Redesigning a minibinder against a Mycobacteriaceae ASCH domain-containing protein

The target, an ASCH domain-containing protein from Mycobacteriaceae: MGVINEYFLASSDAAAADVLDTGPTNAVIGPDPGSELASLEAILLGLDPVSDEAVSLVSRDDHAVDVAHHDDYSCMVVKIASGTTQLIASATLDELRPHLQRWARTEDFAGTTDADLHEMMTALHPLFVSAASDPGQALYVWISL

The starting binder, our first reference: MYMRKLIGRARILIKKNEYKVAAKGSAKSEEYNEFLDEMEEIVEEKEERLEKGEDTEEDVEELKEVIKLLYELAKLLN

Computed backbone of the complex, before any changes:
């Protein structure tokens, strides 16, 4: 019983929206796409994740775009910005490691270890790579509150 | 952990809405910013309760309502 974020690939916003009621198949559990992923993005850009510059990343028109939602927003599908996807995909898991250490220390992850985040990213990173390398697909997140 | 995730999401939505209000430059900007200040106060209160170990299931449901209202405002500001 908690917030669920399931990352998945889809060929269109319409295809992604179709999973709203059922959840995606072949999905990977991952961070909150609006807050936790934005902190990692800031760290990869060399920003302090609590700085005004880092927080302004959420103002981008393509940040975690609402693709589908229930009337009460208890379930949603959002789209990951292509720039965010490409940034994360451009690093190997080894190159991500020091950044995951900083990410683990953010307030978002109090109590989470570097190893836990590395394990999560090991499963999740291939989806970023696939979305970045295939123009026919994008990365989406199914969210259940 | 669950309530902390809801708090984090609410905070990001508040910031996103603040940027949208500033960008739009609406005659209603004062009303929207006042609403966002109220949402931020609620979120801060919930975080304080969480840190003291005083949080309840009702606090979780109230945070979900805050999140719903923030998404609705974001849609209105599009």
């Amino acid at each position: 019983m908690g917030v669920i974020n399931e990352y998945f690939l889809a060929s269109s916003d319409a295809a992604a929206a179709d999973v709203l009621d059922t959840g995606p198949t072949n999905a990977v559990i991952g961070p909150d796409p609006g807050s936790e992923l934005a902190s990692l993005e800031a760290i990869l850009l060399g920003l302090d994740p609590v700085s005004d510059e880092a927080v302004s990343l959420v103002s981008r028109d393509d940040h975690a775009v609402d693709v589908a939602h229930h009337d009460d927003y208890s379930c949603m599908v959002v789209k990951i910005a292509s720039g965010t996807t490409q940034l994360i995909a451009s690093a190997t898991l080894d190159e991500l490691r020091p950044h995951l250490q900083r990410w683990a220390r953010t307030e978002d992850f109090a109590g989470t270890t570097d190893a836990d985040l590395h394990e999560m990213m090991t499963a999740l990173h291939p989806l970023f790579v696939s979305a970045a390398s295939d123009p026919g697909q994008a990365l989406y997140v199914w969210i259940s509150l | 952990m669950y309530m902390r995730k809801l708090i984090g999401r609410a905070r990001i939505l508040i910031k996103k809405n603040e940027y949208k209000v500033a960008a739009k430059g609406s005659a209603k900007s004062e009303e929207y910013n006042e609403f966002l200040d109220e949402m931020e106060e609620i979120v801060e209160e919930k975080e304080e309760r969480l840190e003291k170990g005083e949080d309840t299931e009702e606090d979780v449901e109230e945070l979900k309502e805050v999140i719903k209202l923030l998404y609705e405002l974001a849609k209105l500001l599009n």

Every structure and outcome here rests on computer prediction, not measurement.

1. What consequence do the binder changes E47A and E72V have for binding? Result: Predicted binding becomes weaker, so the reference stays. A47 removes a negative charge near the target's E107, which gains a salt bridge with binder R11, and V72 settles against target Y73. However, binder Y2 loses target L145 and binder K5 loses target V3, which may outweigh those gains.

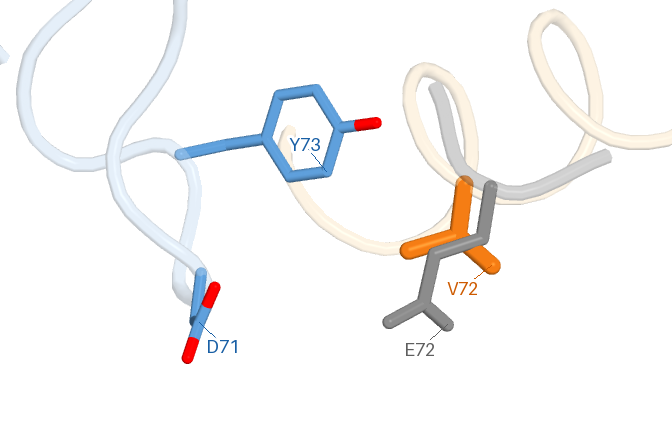
E72V beside target D71 and Y73, with the old side chain gray, the new one orange and target residues blue. Each close-up shows one of several predicted models, with close polar atoms joined by dashes; the discussion ignores those that don't recur across predictions.

2. Would you expect I12V and Y71Q to destabilise the complex? Result: Yes, it is predicted to be greatly destabilised, and both are dropped. In the reference, I12 rests on target G34, S35 and V58, and Y71 on target Y73 and M76. This design cannot be placed reliably, so lost packing at either patch is only a plausible cause.

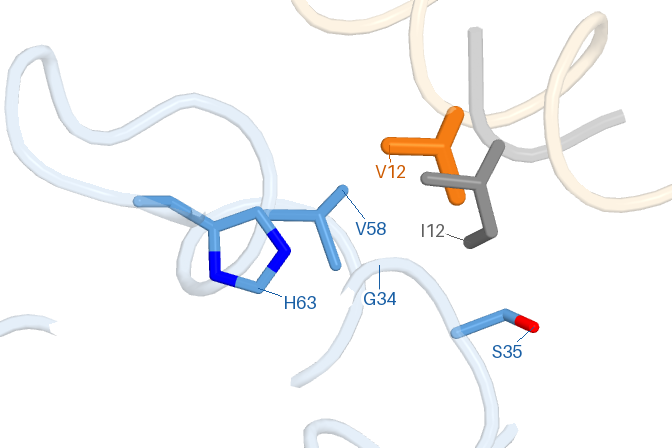
I12V with target G34, S35, V58 and H63.

3. Do Y19Q and E47R bring about stronger binding than the reference's? Result: No, modelled binding weakens, and neither is kept. Y19 spans target V55, S56 and S59, whereas Q19 reaches only S59. R47 merely grazes target E107 despite their opposite charges, though binder R11 again pairs with that glutamate. Losing the broad ring against the target helix may be the cost.

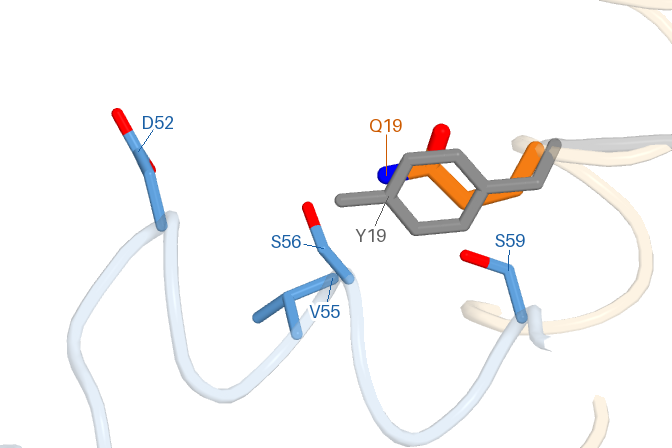
Y19Q with target D52, V55, S56 and S59.

4. What would you expect if K16Y and Y71W were applied to the binder? Result: Expect much weaker binding; the reference stands. K16 hydrogen-bonds to the backbone of target H63, a bond tyrosine might not reproduce, and tryptophan may be too bulky beside target Y73 and M76. Without a trustworthy model of this complex, neither explanation can be checked.

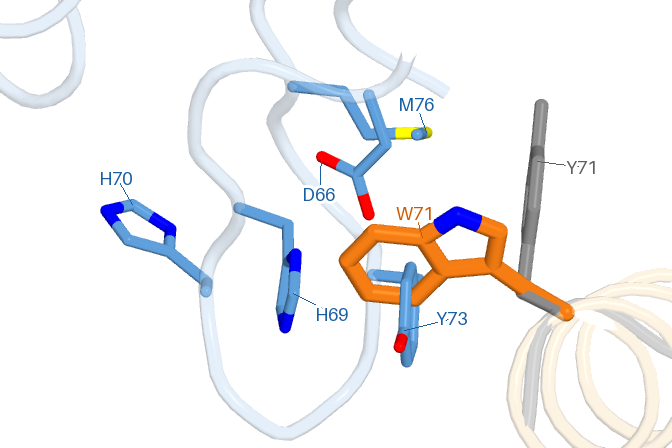
Y71W, laid onto the reference's pose, with target H69, Y73 and M76.

5. With K16H and K68L, is binding tightened or loosened? Result: Greatly loosened, by the prediction, so both are discarded. The two lysines reach the backbone of target H63 and the acidic target D72, respectively. Shorter, largely uncharged replacements may suit these polar partners poorly, but where this design sits is uncertain.

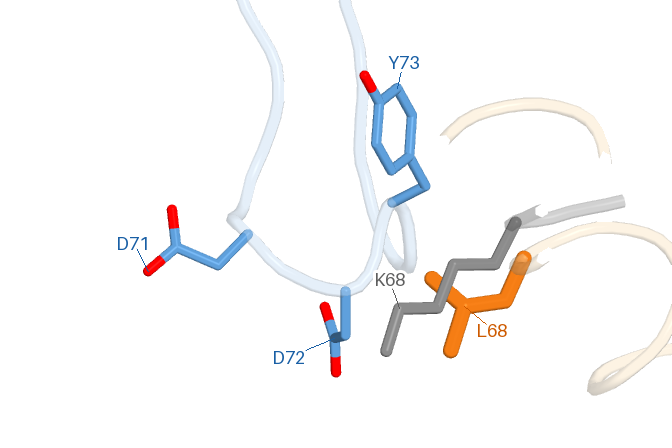
K68L with target D71, D72 and Y73.

6. What consequence do R9D and K15Y have for binding? Result: Computed binding becomes far weaker, and the reference is unchanged. R9 forms a salt bridge with target D32, hydrogen-bonds to target N5 and lies against target I143 and L145, while K15 touches target V55. No dependable arrangement emerges for the new design. Aspartate could repel D32, although K15Y may share the blame.

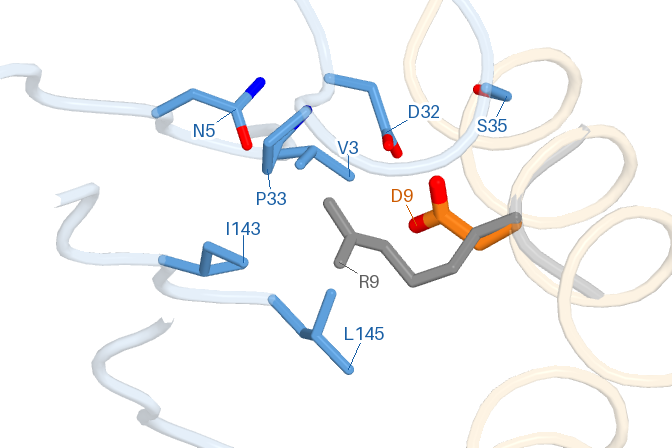
R9D, superimposed on the reference's pose, with target N5, D32, I143 and L145.

7. Would you expect I12Y and E47Y to destabilise the complex? Result: No, it is predicted to be stabilised, and this design becomes the reference. Y12 keeps isoleucine's contacts with target G34, S35 and V58 and extends to H63. Y47 only brushes target E107 but removes a like charge, and binder R11 bridges to E107. That bridge also appears in designs 1 and 3, so the larger ring at 12 is an appealing explanation, though it is not tested alone.

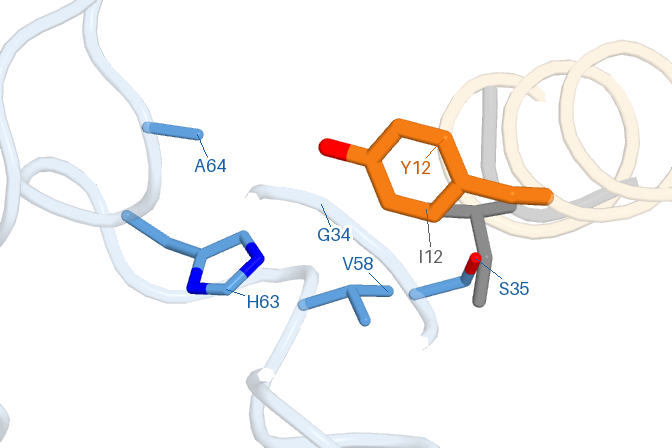
I12Y with target G34, S35, V58 and H63.

8. Do A27G and Y71H bring about stronger binding than the reference's? Result: Yes, stronger binding is predicted, and both join the reference. Binder loop position 27 has no lasting target contact before or after, and H71 meets target Y73 and M76 as tyrosine does. Elsewhere, binder R4 gains target A110, Y19 gains target V58, and Y47 hydrogen-bonds to target E107, while R9 loses target N5 and I143. A smaller ring or a more flexible loop may let the binder settle differently.

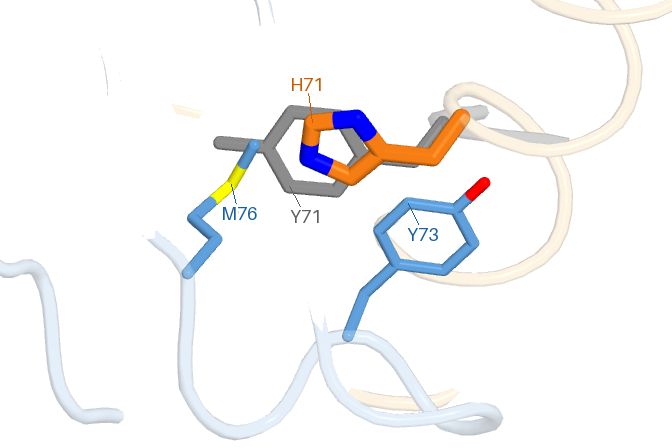
Y71H with target Y73 and M76.

9. What would you expect from R11Y and H71I? Result: Expect far weaker binding; neither is carried forward. Tyrosine cannot reproduce R11's salt bridge with target E107, and branched isoleucine may fit target Y73 and M76 less well than histidine's flat ring. This reasoning rests on the old contacts, since the new complex has no reliable model.

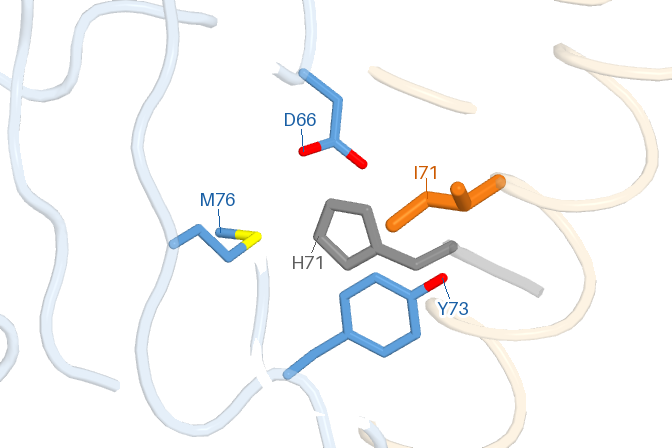
H71I with target D66, Y73 and M76.

10. With Y2R and I67L, is binding tightened or loosened? Result: Loosened, in the model, so the reference holds. Y2 covers target G2, V3 and L145, but R2 keeps only G2. L67 touches target L145 as I67 does, while binder Y19 loses target V58. Reduced packing may matter, though the two changes cannot be separated.

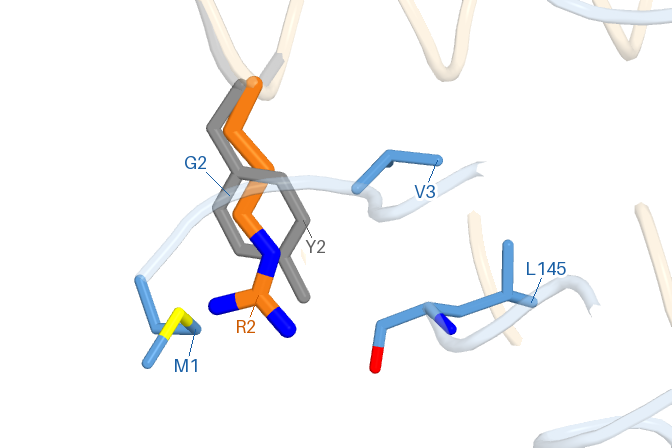
Y2R with target G2, V3 and L145.

11. What consequence do I67Y and K75F have for binding? Result: Predicted binding becomes much weaker, and both are dropped. Y67 keeps target L145 and adds Y73, and F75 rests on target H69, which K75 hardly reaches. Binder R9 gains contacts too, but binder R4, L6 and Y19 lose target A110, V3 and V58, respectively. Extra bulk on the third helix may shift the first.

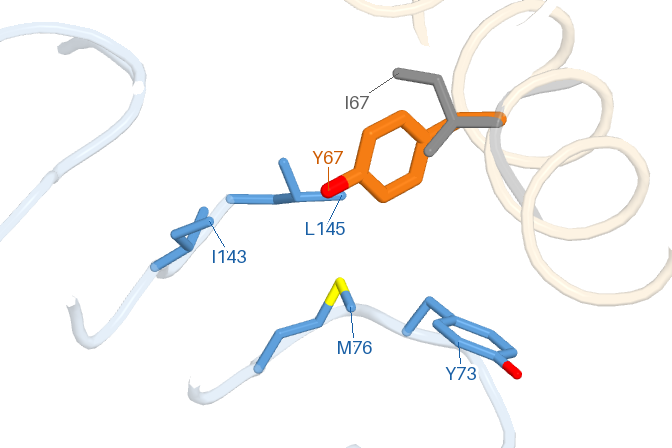
I67Y with target Y73, M76, I143 and L145.

12. Would you expect K5H and Y47R to destabilise the complex? Result: Yes, severely, according to the prediction; the reference remains. H5 still touches target V3, but a hydrogen bond replaces lysine's salt bridge with target E36. R47 loses tyrosine's hydrogen bond to target E107 and finds no stable partner. Weaker attraction to these two glutamates could explain the decline.

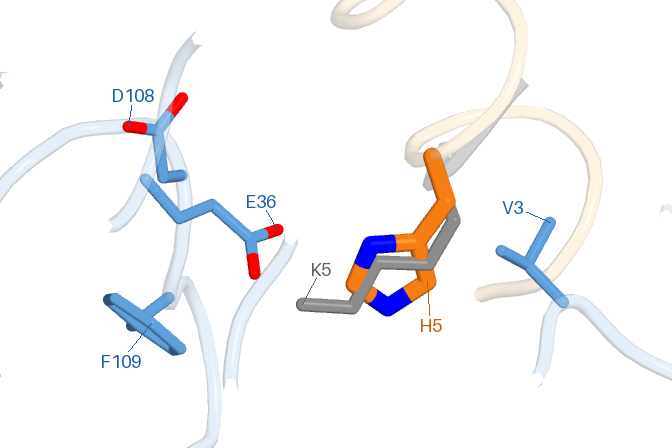
K5H with target V3, E36, D108 and F109.

13. Do Y12S and K64M bring about stronger binding than the reference's? Result: No, computed binding weakens sharply, and neither is kept. S12 hydrogen-bonds to the backbone of target G34 and touches S35, but gives up V58 and H63. M64 scarcely reaches K64's partner, target L145, which binder I67 also loses. As in design 2, a smaller residue at 12 may leave too much surface uncovered.

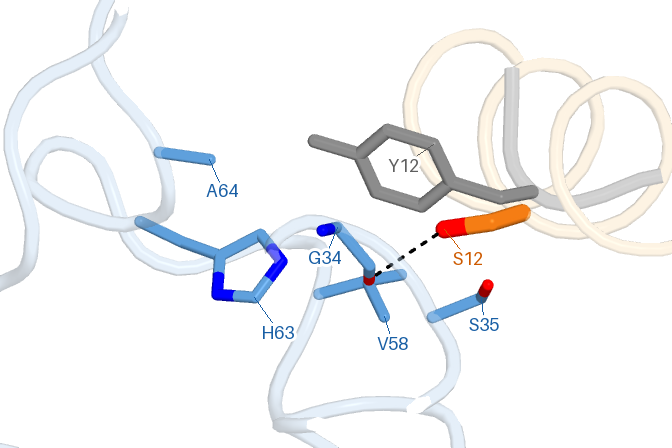
Y12S with target G34, S35, V58 and H63.

14. What would you expect if Y2D and R4L were applied? Result: Expect weaker binding, leaving the reference in place. D2 keeps target G2 but trades packing against V3 and L145 for a hydrogen bond to the V3 backbone. R4 lies against target A110, whereas L4 only skims it and the acidic E107 and D108, surroundings that probably suit arginine better.

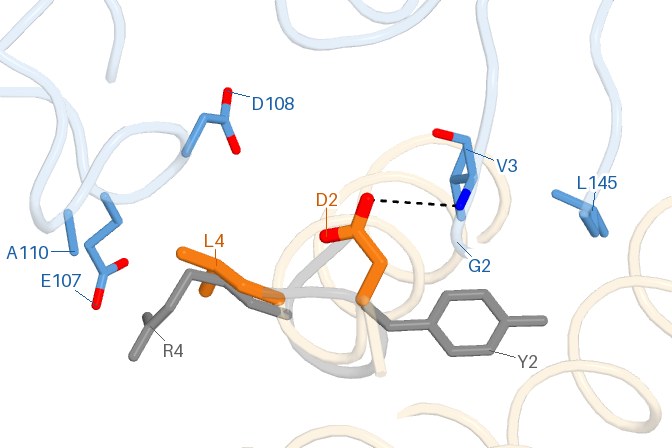
Y2D and R4L with target G2, V3, E107, D108, A110 and L145.

15. With Y2K and Y47E, is binding tightened or loosened? Result: Seemingly neither; predicted binding is about the same, and the reference is retained. K2 keeps only target G2, E47 loses the hydrogen bond to target E107, and binder R4 and R11 lose target A110 and E107. The contacts do not explain this tolerance, which cautions against treating any of these interactions as essential.

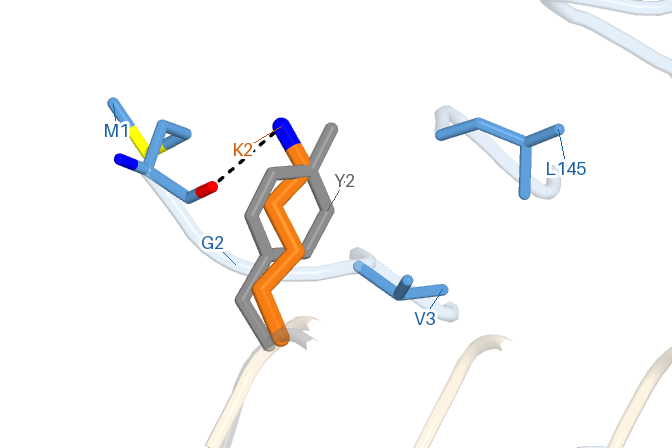
Y2K with target G2, V3 and L145.

16. What consequence do K15A and K68A have for binding? Result: Modelled binding becomes weaker, so both are set aside. A15 loses target V55, and A68 retains only a glancing contact with target D72. Binder Y19 and I67 also lose contacts. Gains elsewhere, including a hydrogen bond from binder E72 to target Y73, apparently cannot replace the reach of the lysines.

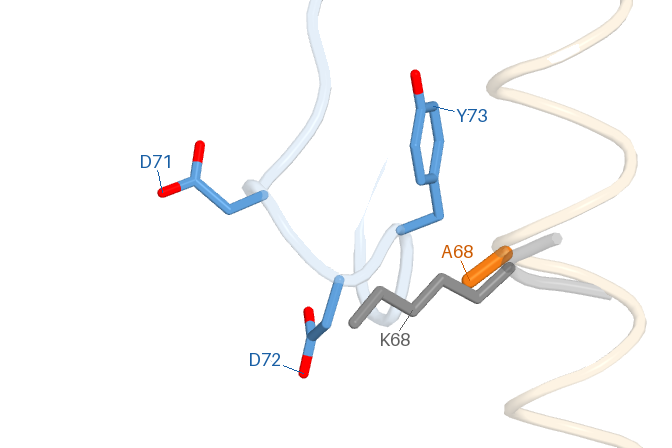
K68A with target D71, D72 and Y73.

The best overall is design 8, which carries I12Y, A27G, E47Y and Y71H and is predicted, with a confidently modelled interface, to bind far better than the start: MYMRKLIGRARYLIKKNEYKVAAKGSGKSEEYNEFLDEMEEIVEEKYERLEKGEDTEEDVEELKEVIKLLHELAKLLN

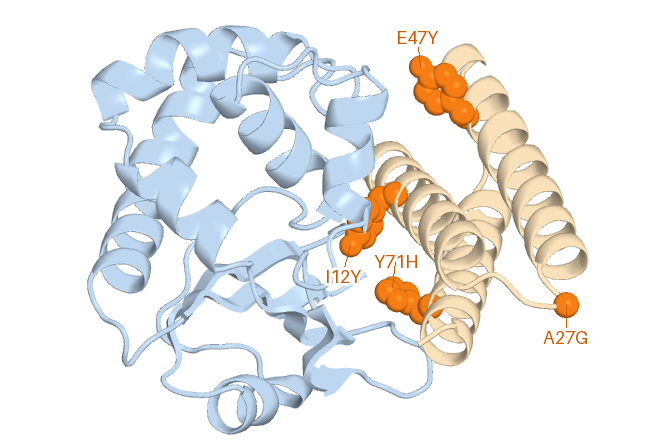
The final complex, with the target pale blue, the binder pale orange and side chains that differ from the start as orange spheres.

What does this target want from a binder? Since all changes come in pairs, preferences at single positions are inferences. The predictions favor a first helix that carries most of the interface, with large aromatic residues at 12 and 19 covering target G34, S35 and the stretch from S56 to H63. Around them, they favor long, positive side chains: K5 for target E36, R9 for target D32, K15 against target V55 and K16 for the backbone of target H63.

On the binder's third helix, they favor K64 and I67 against target L145, K68 beside target D72, and a compact ring such as histidine at 71 against target Y73 and M76. Binder positions 2 and 47 are less clear-cut, since both tyrosines can be replaced together without evident cost. The predictions argue against shrinking 12 or 19, removing the positive charges at 5, 9, 15, 16 and 68, or crowding the third helix with bulky rings, even when these add contacts.